User: The target is a HEAT repeat-containing protein from Arthrobacter: MALKFRNLTVSPQDPVEQWGVEGLLAAVERGDINDWRRIARALRTDPHGKVAQQLSEVAAAAENPAIPTLLQRIHRQALTGKTAPKP

The starting antibody Fv is: VH: QVQLQESGPGLVKPSETLSLTCTVSGGSVDSIFYDWGWIRQPPGKGLEWIGSIWLAELTDYNPSLKSRVTISVDTSKNQFSLKMNSMTAADTAVYYCARFSYDFNSNIIFFITLSIHYWGQGTLVTVSS VL: QSALTQPPSVSGAPGQRVAISCTGSSANDRGIRLVHWYQQLPRTAPKLLIYGSNKRPSGVPDRFSGSQSGTSASLVITGLQPEDEADYFCQSLDANLDAQVFGTGTKVTVL

This is the structural model for those sequences.
Amino acid sequence: MALKFRNLTVSPQDPVEQWGVEGLLAAVERGDINDWRRIARALRTDPHGKVAQQLSEVAAAAENPAIPTLLQRIHRQALTGKTAPKP
Amino acid sequence: QVQLQESGPGLVKPSETLSLTCTVSGGSVDSIFYDWGWIRQPPGKGLEWIGSIWLAELTDYNPSLKSRVTISVDTSKNQFSLKMNSMTAADTAVYYCARFSYDFNSNIIFFITLSIHYWGQGTLVTVSS
Amino acid sequence: QSALTQPPSVSGAPGQRVAISCTGSSANDRGIRLVHWYQQLPRTAPKLLIYGSNKRPSGVPDRFSGSQSGTSASLVITGLQPEDEADYFCQSLDANLDAQVFGTGTKVTVL
């Protein structure tokens, strides 16, 4: 099911950098693997930027306890620069 | 339940590239909760982690093998693969594919050890002239 | 730093208790390092026996238990059975290498 943002002025089709804390929270709680890949790619592009800072707030607000762990992992991956080739 | 099955050649010549594929059934390689990866075991010896892939594109590799290893996912076939370049006799081993899991009930955020609940049956790869 | 240290072998008679140590020299102590244990019967794939240092997956008998203190972990088998004759491996994360590492392995012999 495609991710939707409720009560936000941005949409999932906008760049991840524009989603804000509420959009990022929606993506990590309700999104699929593609939404997670988009966040991971945004972090690789700018691992110390706005999205990285906002994800600290997202980790604190998330209800699912797996989410802080997964977010720490994608941030660590972005800092090391590890990626797989696409098939 | 989830099943993993390795496929690929049993014999590889020195200096050539090993290519193995793992077919996943009873689950999806698209999961955000699991890593997919490879472990090897030389005959009569211990286990060595090769690497894993998460989100179909985020890889972690054993530093001793990193320069020769590529792990990738084909989501359309529900498969993931290992390529290892420049094979030598020292690379002769049983190769296992595996699904790696987090323990999300732990309060350990910084040091995540992945457990391996599902293993393939293993495939022997011999590197010989 | 390549592997966790385990004794090469331990043995016991049926019904006895054996213990297998797993000792790391990975010194990143900023958080708790979890240890997993695997049983490998001859010519088979390893099987997860203990995860999160002390938890048993469904189907693993309660005579298998795990514990951790400091940089050392232990697997204990009580009531040793002939089918427990196997190789046992510990596994953890080496935080310095950012790599999953296995122990050197312990062969359990049932006399």

What does the site look like?

Advisor: It is mostly helical. Target Ile33, Trp36, Ala66, Leu70 and Ile74 offer a nonpolar surface to the heavy-chain loops, while target Arg41, Arg44, Arg73 and Arg76 pair with acidic antibody residues. Numbering is sequential along each chain. Every structure and binding outcome here is predicted rather than measured.

User: With that Fv as the working design, what does heavy-chain S31L+D35Y+E57Y do?

Advisor: This candidate is expected to be a weaker binder. Ser31 has no steady contact, but Asp35 forms a salt bridge with target Arg73, and Glu57 with target Arg41 and Arg44. Tyrosines cannot supply those charges, a plausible cause, though no reliable pose emerges to confirm it.

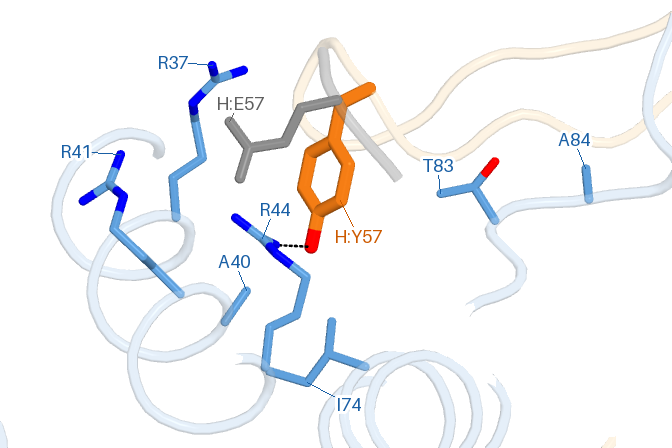
Heavy-chain E57Y, with the old side chain gray, the new one orange, and target residues including Arg37, Arg41 and Arg44 blue. Throughout, dashed lines are the polar contacts of just the one model drawn; the text counts only contacts that most of the models share.

User: What about heavy-chain L55W?

Advisor: It is predicted to be harmful. Leu55 in CDR-H2 rests against target Ile33 and Trp36, with a backbone hydrogen bond to Arg37. Tryptophan may be too bulky here, although its placement is uncertain.

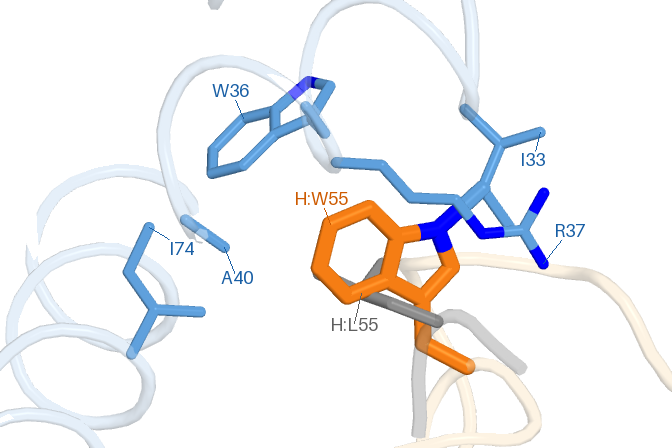
Heavy-chain L55W beside target Ile33, Trp36 and Arg37.

User: And heavy-chain I109G?

Advisor: The substitution is predicted to be harmless, but brings no gain and is not kept. Ile109 in CDR-H3 meets target Gln72 through packing and a backbone hydrogen bond. Glycine only grazes it, and heavy-chain Phe104 loses target Thr69 and Leu70, suggesting these contacts are dispensable.

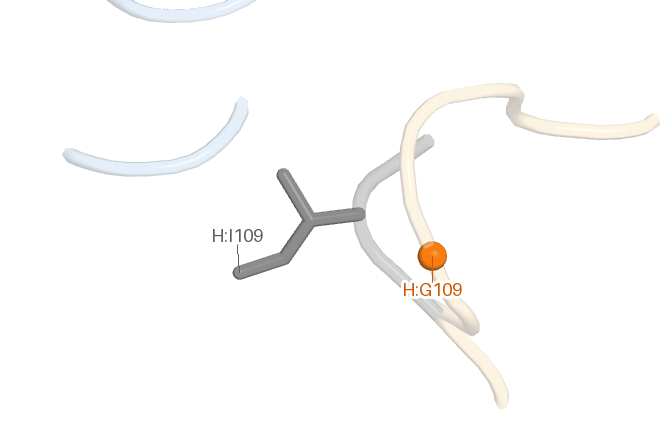
Heavy-chain I109G, with the old binder overlaid on the new pose.

User: How does heavy-chain E57W+F104W fare?

Advisor: Weaker binding is expected. Glu57 gives up its salt bridges, and a larger ring replaces Phe104 against target Ala66, Thr69 and Leu70. The candidate cannot be placed confidently, so lost charge and added bulk both remain possible causes.

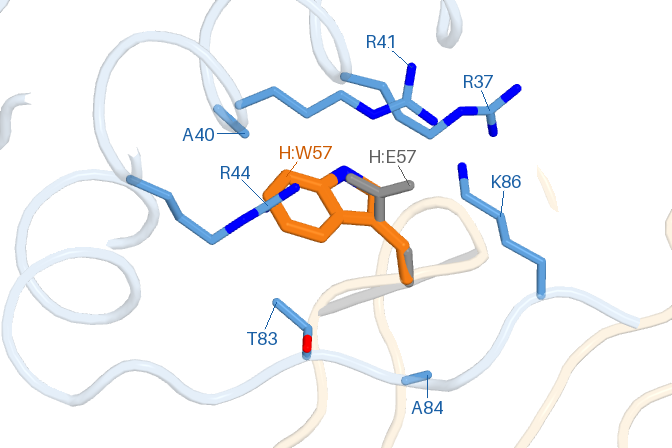
Heavy-chain E57W overlaid on the earlier pose, near target Arg37, Arg41 and Arg44.

User: What happens with heavy-chain F33L?

Advisor: Predicted binding is about unchanged, and the working design stays. Phe33 in CDR-H1 lies against target Ala66 and Leu70, whereas leucine just brushes Leu70. That packing seems to contribute little in this setting.

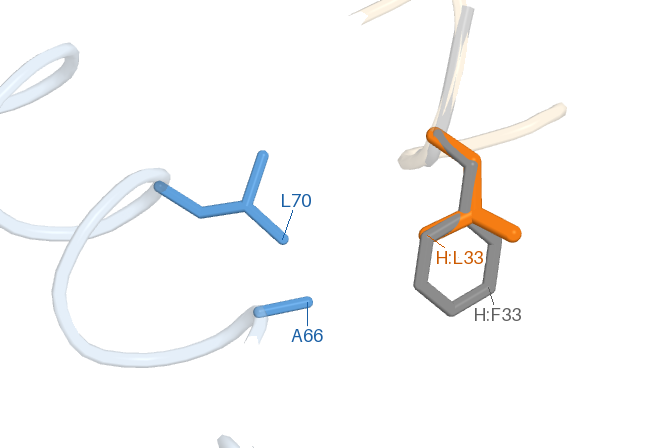
Heavy-chain F33L near target Ala66 and Leu70.

User: And heavy-chain D30L+I32M+E57R?

Advisor: This is expected to be a much weaker binder. Asp30 and Ile32 both contact target Ile33, and Ile32 also reaches Trp36. The new contacts are unresolved, but arginine at 57 would face the target arginines that glutamate pairs with, making repulsion a reasonable suspect.

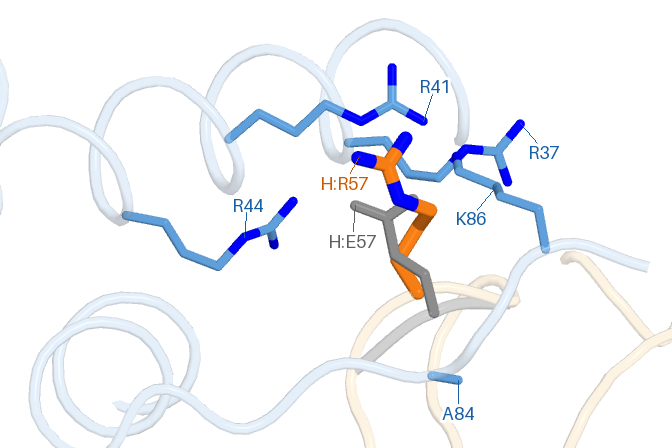
Heavy-chain E57R overlaid on the earlier pose, among target Arg37, Arg41 and Arg44.

User: What does heavy-chain L55Q do?

Advisor: It is predicted to be very harmful. Glutamine brings a polar amide to where leucine covers target Ile33 and Trp36, and no dependable pose results. Taken with the tryptophan candidate, this suggests the position needs both nonpolar character and moderate size.

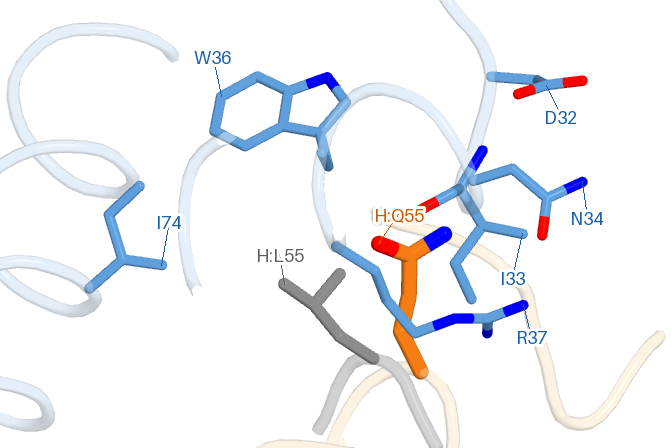
Heavy-chain L55Q overlaid on the earlier pose, beside target Ile33, Trp36 and Arg37.

User: How about heavy-chain I32M+L55Q+D60H?

Advisor: Much weaker binding is expected, with no trustworthy pose. L55Q is damaging enough alone to account for that. Altering Ile32 beside target Ile33 and Trp36, or removing the salt bridge from Asp60 to target Arg73, may add to the cost.

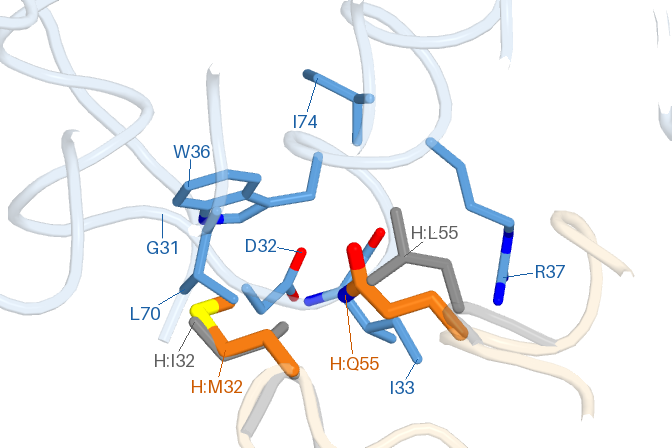
Heavy-chain I32M+L55Q overlaid on the earlier pose, near target Ile33, Trp36 and Arg37.

User: And heavy-chain D30L+F33T+F104M?

Advisor: The combination is predicted to be neutral and is not carried forward. Leu30 retains the contact with target Ile33, while Thr33 loses Ala66 and scarcely reaches Leu70. Met104 still covers target Ala66 and Leu70, with a backbone hydrogen bond to Thr69. The pose shifts and heavy-chain Tyr102 leaves target Leu70, so this region appears adaptable.

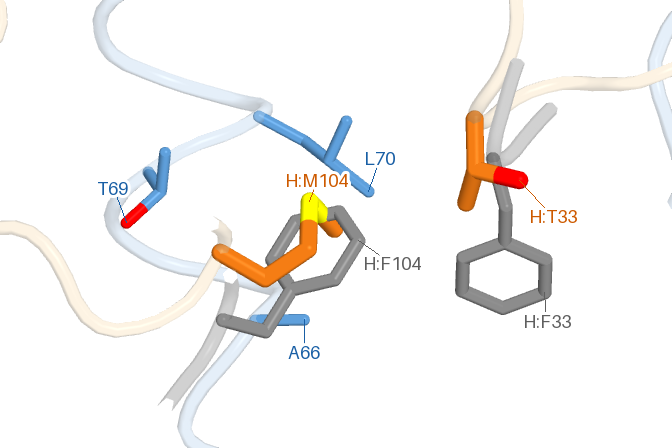
Heavy-chain F33T+F104M with target Ala66, Thr69 and Leu70.

User: What comes of heavy-chain D30W+W54L+L55Y?

Advisor: It is predicted to be severely harmful. Trp54 spans target Leu70, Arg73 and Ile74, which leucine may be too small to cover. Meanwhile, rings at 30 and 55 could crowd target Ile33. Without a credible pose, these remain guesses.

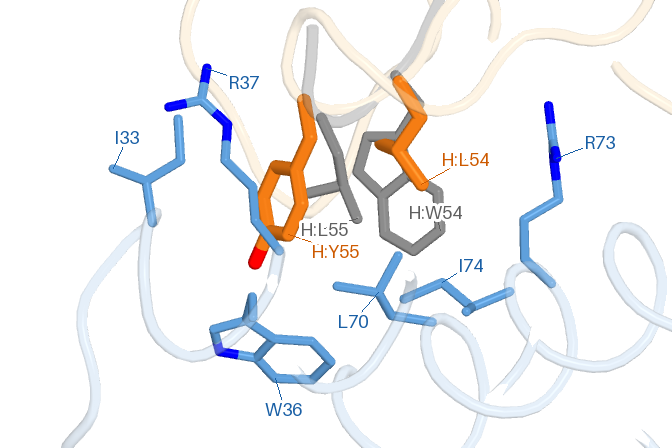
Heavy-chain W54L+L55Y near target Trp36, Leu70, Arg73 and Ile74.

User: What about heavy-chain F33Y?

Advisor: This candidate is expected to be a stronger binder and becomes the working design. Phenylalanine touches target Ala66 and Leu70; tyrosine keeps a ring on Leu70 and adds a hydroxyl with no evident partner. The contacts do not explain the gain.

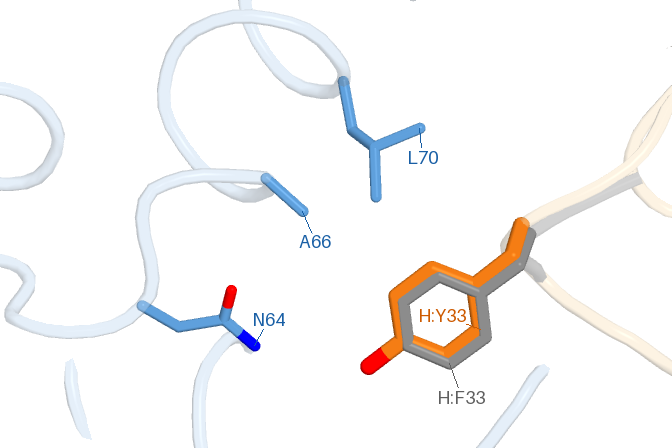
Heavy-chain F33Y beside target Asn64, Ala66 and Leu70.

User: And heavy-chain I32G+Y34A+A56F?

Advisor: The set is predicted to be harmful. Glycine at 32 surrenders most of the packing on target Ile33 and Trp36, while position 34 has no steady contact either way. Phe56 settles against target Arg37, which alanine only skims, but heavy-chain Leu55 loses its hydrogen bond to that arginine and Glu57 its packing there. These losses may outweigh new contacts with target Ile74, Arg76 and Gln77.

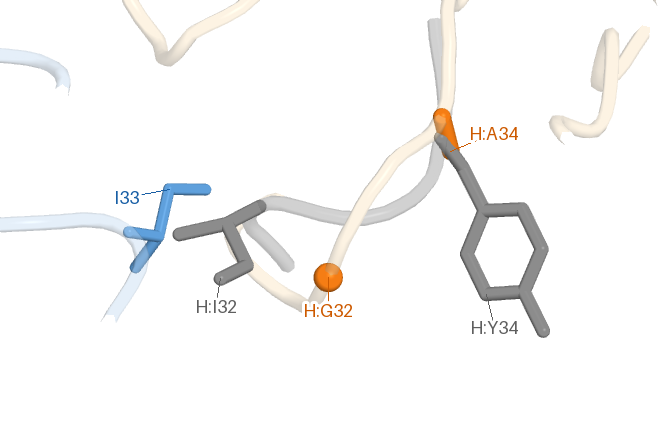
Heavy-chain I32G+Y34A with target Ile33, the old binder overlaid on the new pose.

User: How does heavy-chain S31G+L58F fare?

Advisor: It is expected to be a much stronger binder, and both substitutions enter the working design. Position 31 hardly meets target Ile33 before or after. Leu58 in CDR-H2 contacts target Gln77, whereas phenylalanine reaches Ala40, Arg44 and Thr83 too. Heavy-chain Glu57 also gains a salt bridge to target Arg37, though some packing elsewhere is lost. The broad ring is a plausible explanation, but its effect is not separated from the glycine's.

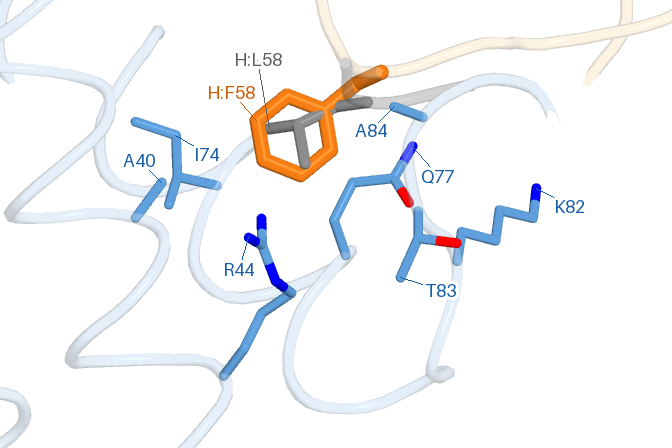
Heavy-chain L58F among target Ala40, Arg44, Gln77 and Thr83.

User: What does heavy-chain D30M do?

Advisor: It is predicted to be harmful, so Asp30 stays. Both side chains lie against target Ile33, and heavy-chain Phe110 even gains a backbone hydrogen bond to target Arg76. The contacts leave this loss unexplained.

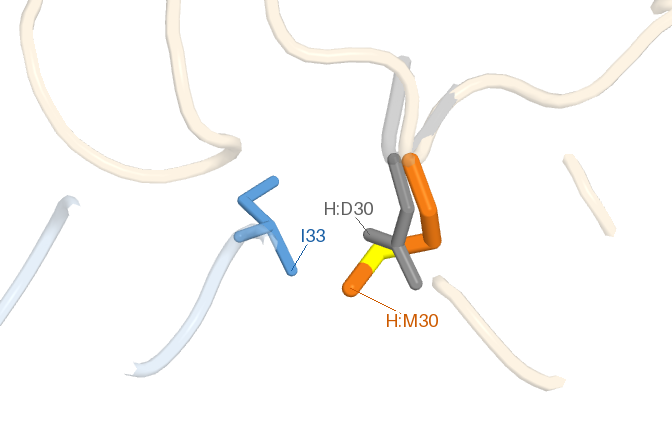
Heavy-chain D30M next to target Ile33.

User: And heavy-chain D60E+F104T+F110Y?

Advisor: This candidate is expected to be a far weaker binder. Glu60 preserves the salt bridge to target Arg73, Thr104 keeps target Thr69 but loses Ala66, and Tyr110 meets target Gln72 more fully than phenylalanine does. A longer acid or the missing ring at 104 might matter, but such modest contact changes hardly explain so large a drop.

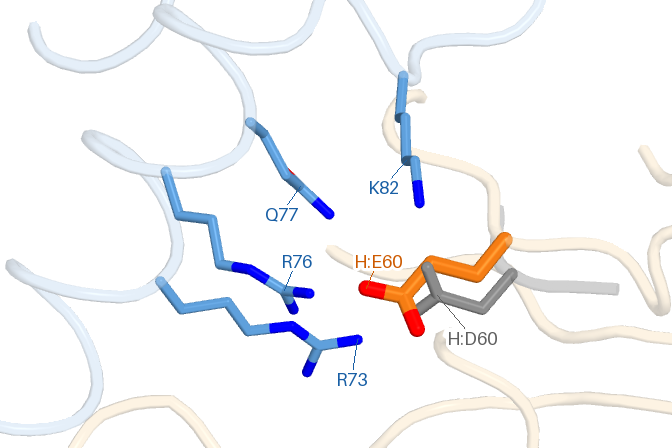
Heavy-chain D60E near target Arg73, Arg76 and Gln77.

User: What about heavy-chain Y33F+Y34V with light-chain G31L?

Advisor: Together they are predicted to be helpful and are carried forward. Tyr33 contacts target Ala66 and Leu70 in the working design; phenylalanine adds Trp36 and Ile67, and heavy-chain Leu55 regains target Trp36. Neither heavy-chain 34 nor light-chain 31 has a steady target contact before or after. Since tyrosine outranks phenylalanine in the earlier single substitution, the surrounding changes may be helping the ring sit differently.

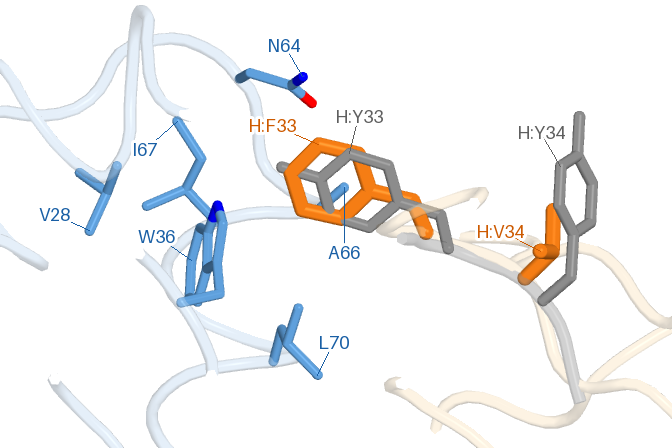
Heavy-chain Y33F+Y34V with target Trp36, Ala66, Ile67 and Leu70.

User: Which design is best overall?

Advisor: The one carrying heavy-chain S31G+Y34V+L58F and light-chain G31L, which is expected to be a much stronger binder than the start.

Its sequence is: VH: QVQLQESGPGLVKPSETLSLTCTVSGGSVDGIFVDWGWIRQPPGKGLEWIGSIWLAEFTDYNPSLKSRVTISVDTSKNQFSLKMNSMTAADTAVYYCARFSYDFNSNIIFFITLSIHYWGQGTLVTVSS VL: QSALTQPPSVSGAPGQRVAISCTGSSANDRLIRLVHWYQQLPRTAPKLLIYGSNKRPSGVPDRFSGSQSGTSASLVITGLQPEDEADYFCQSLDANLDAQVFGTGTKVTVL

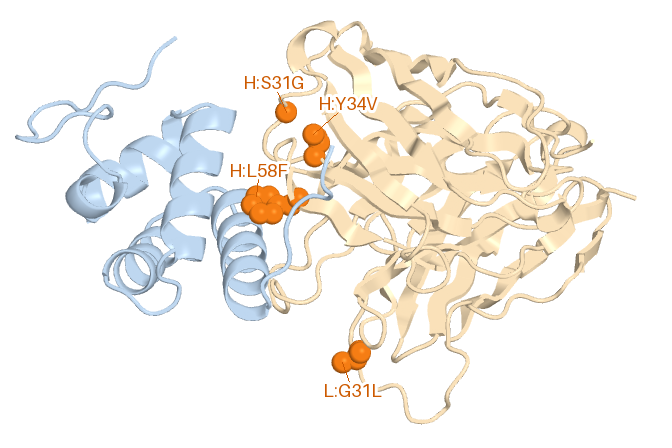
The final complex, with the target pale blue, the binder pale orange and side chains that differ from the start as orange spheres.

User: What does this target want from a binder?

Advisor: The predictions favor a nonpolar core bordered by acids. Heavy-chain Ile32, Trp54 and Leu55 cover the target patch formed by Ile33, Trp36, Leu70 and Ile74, joined by an aromatic ring at heavy-chain 33 whose best form depends on context. The leading designs also set heavy-chain Phe58 against target Ala40 and Gln77. Around that core, heavy-chain Glu57 pairs with target Arg37, Arg41 and Arg44, heavy-chain Asp35 and Asp60 with target Arg73, and light-chain Asp98 with target Arg76.

On the heavy chain, the predictions argue against a bulky or polar replacement for Leu55 and against methionine at 30. Every candidate that replaces Trp54, Ile32 or a salt-bridging acid also fares worse, although those substitutions always come with others. Position 109 appears more forgiving.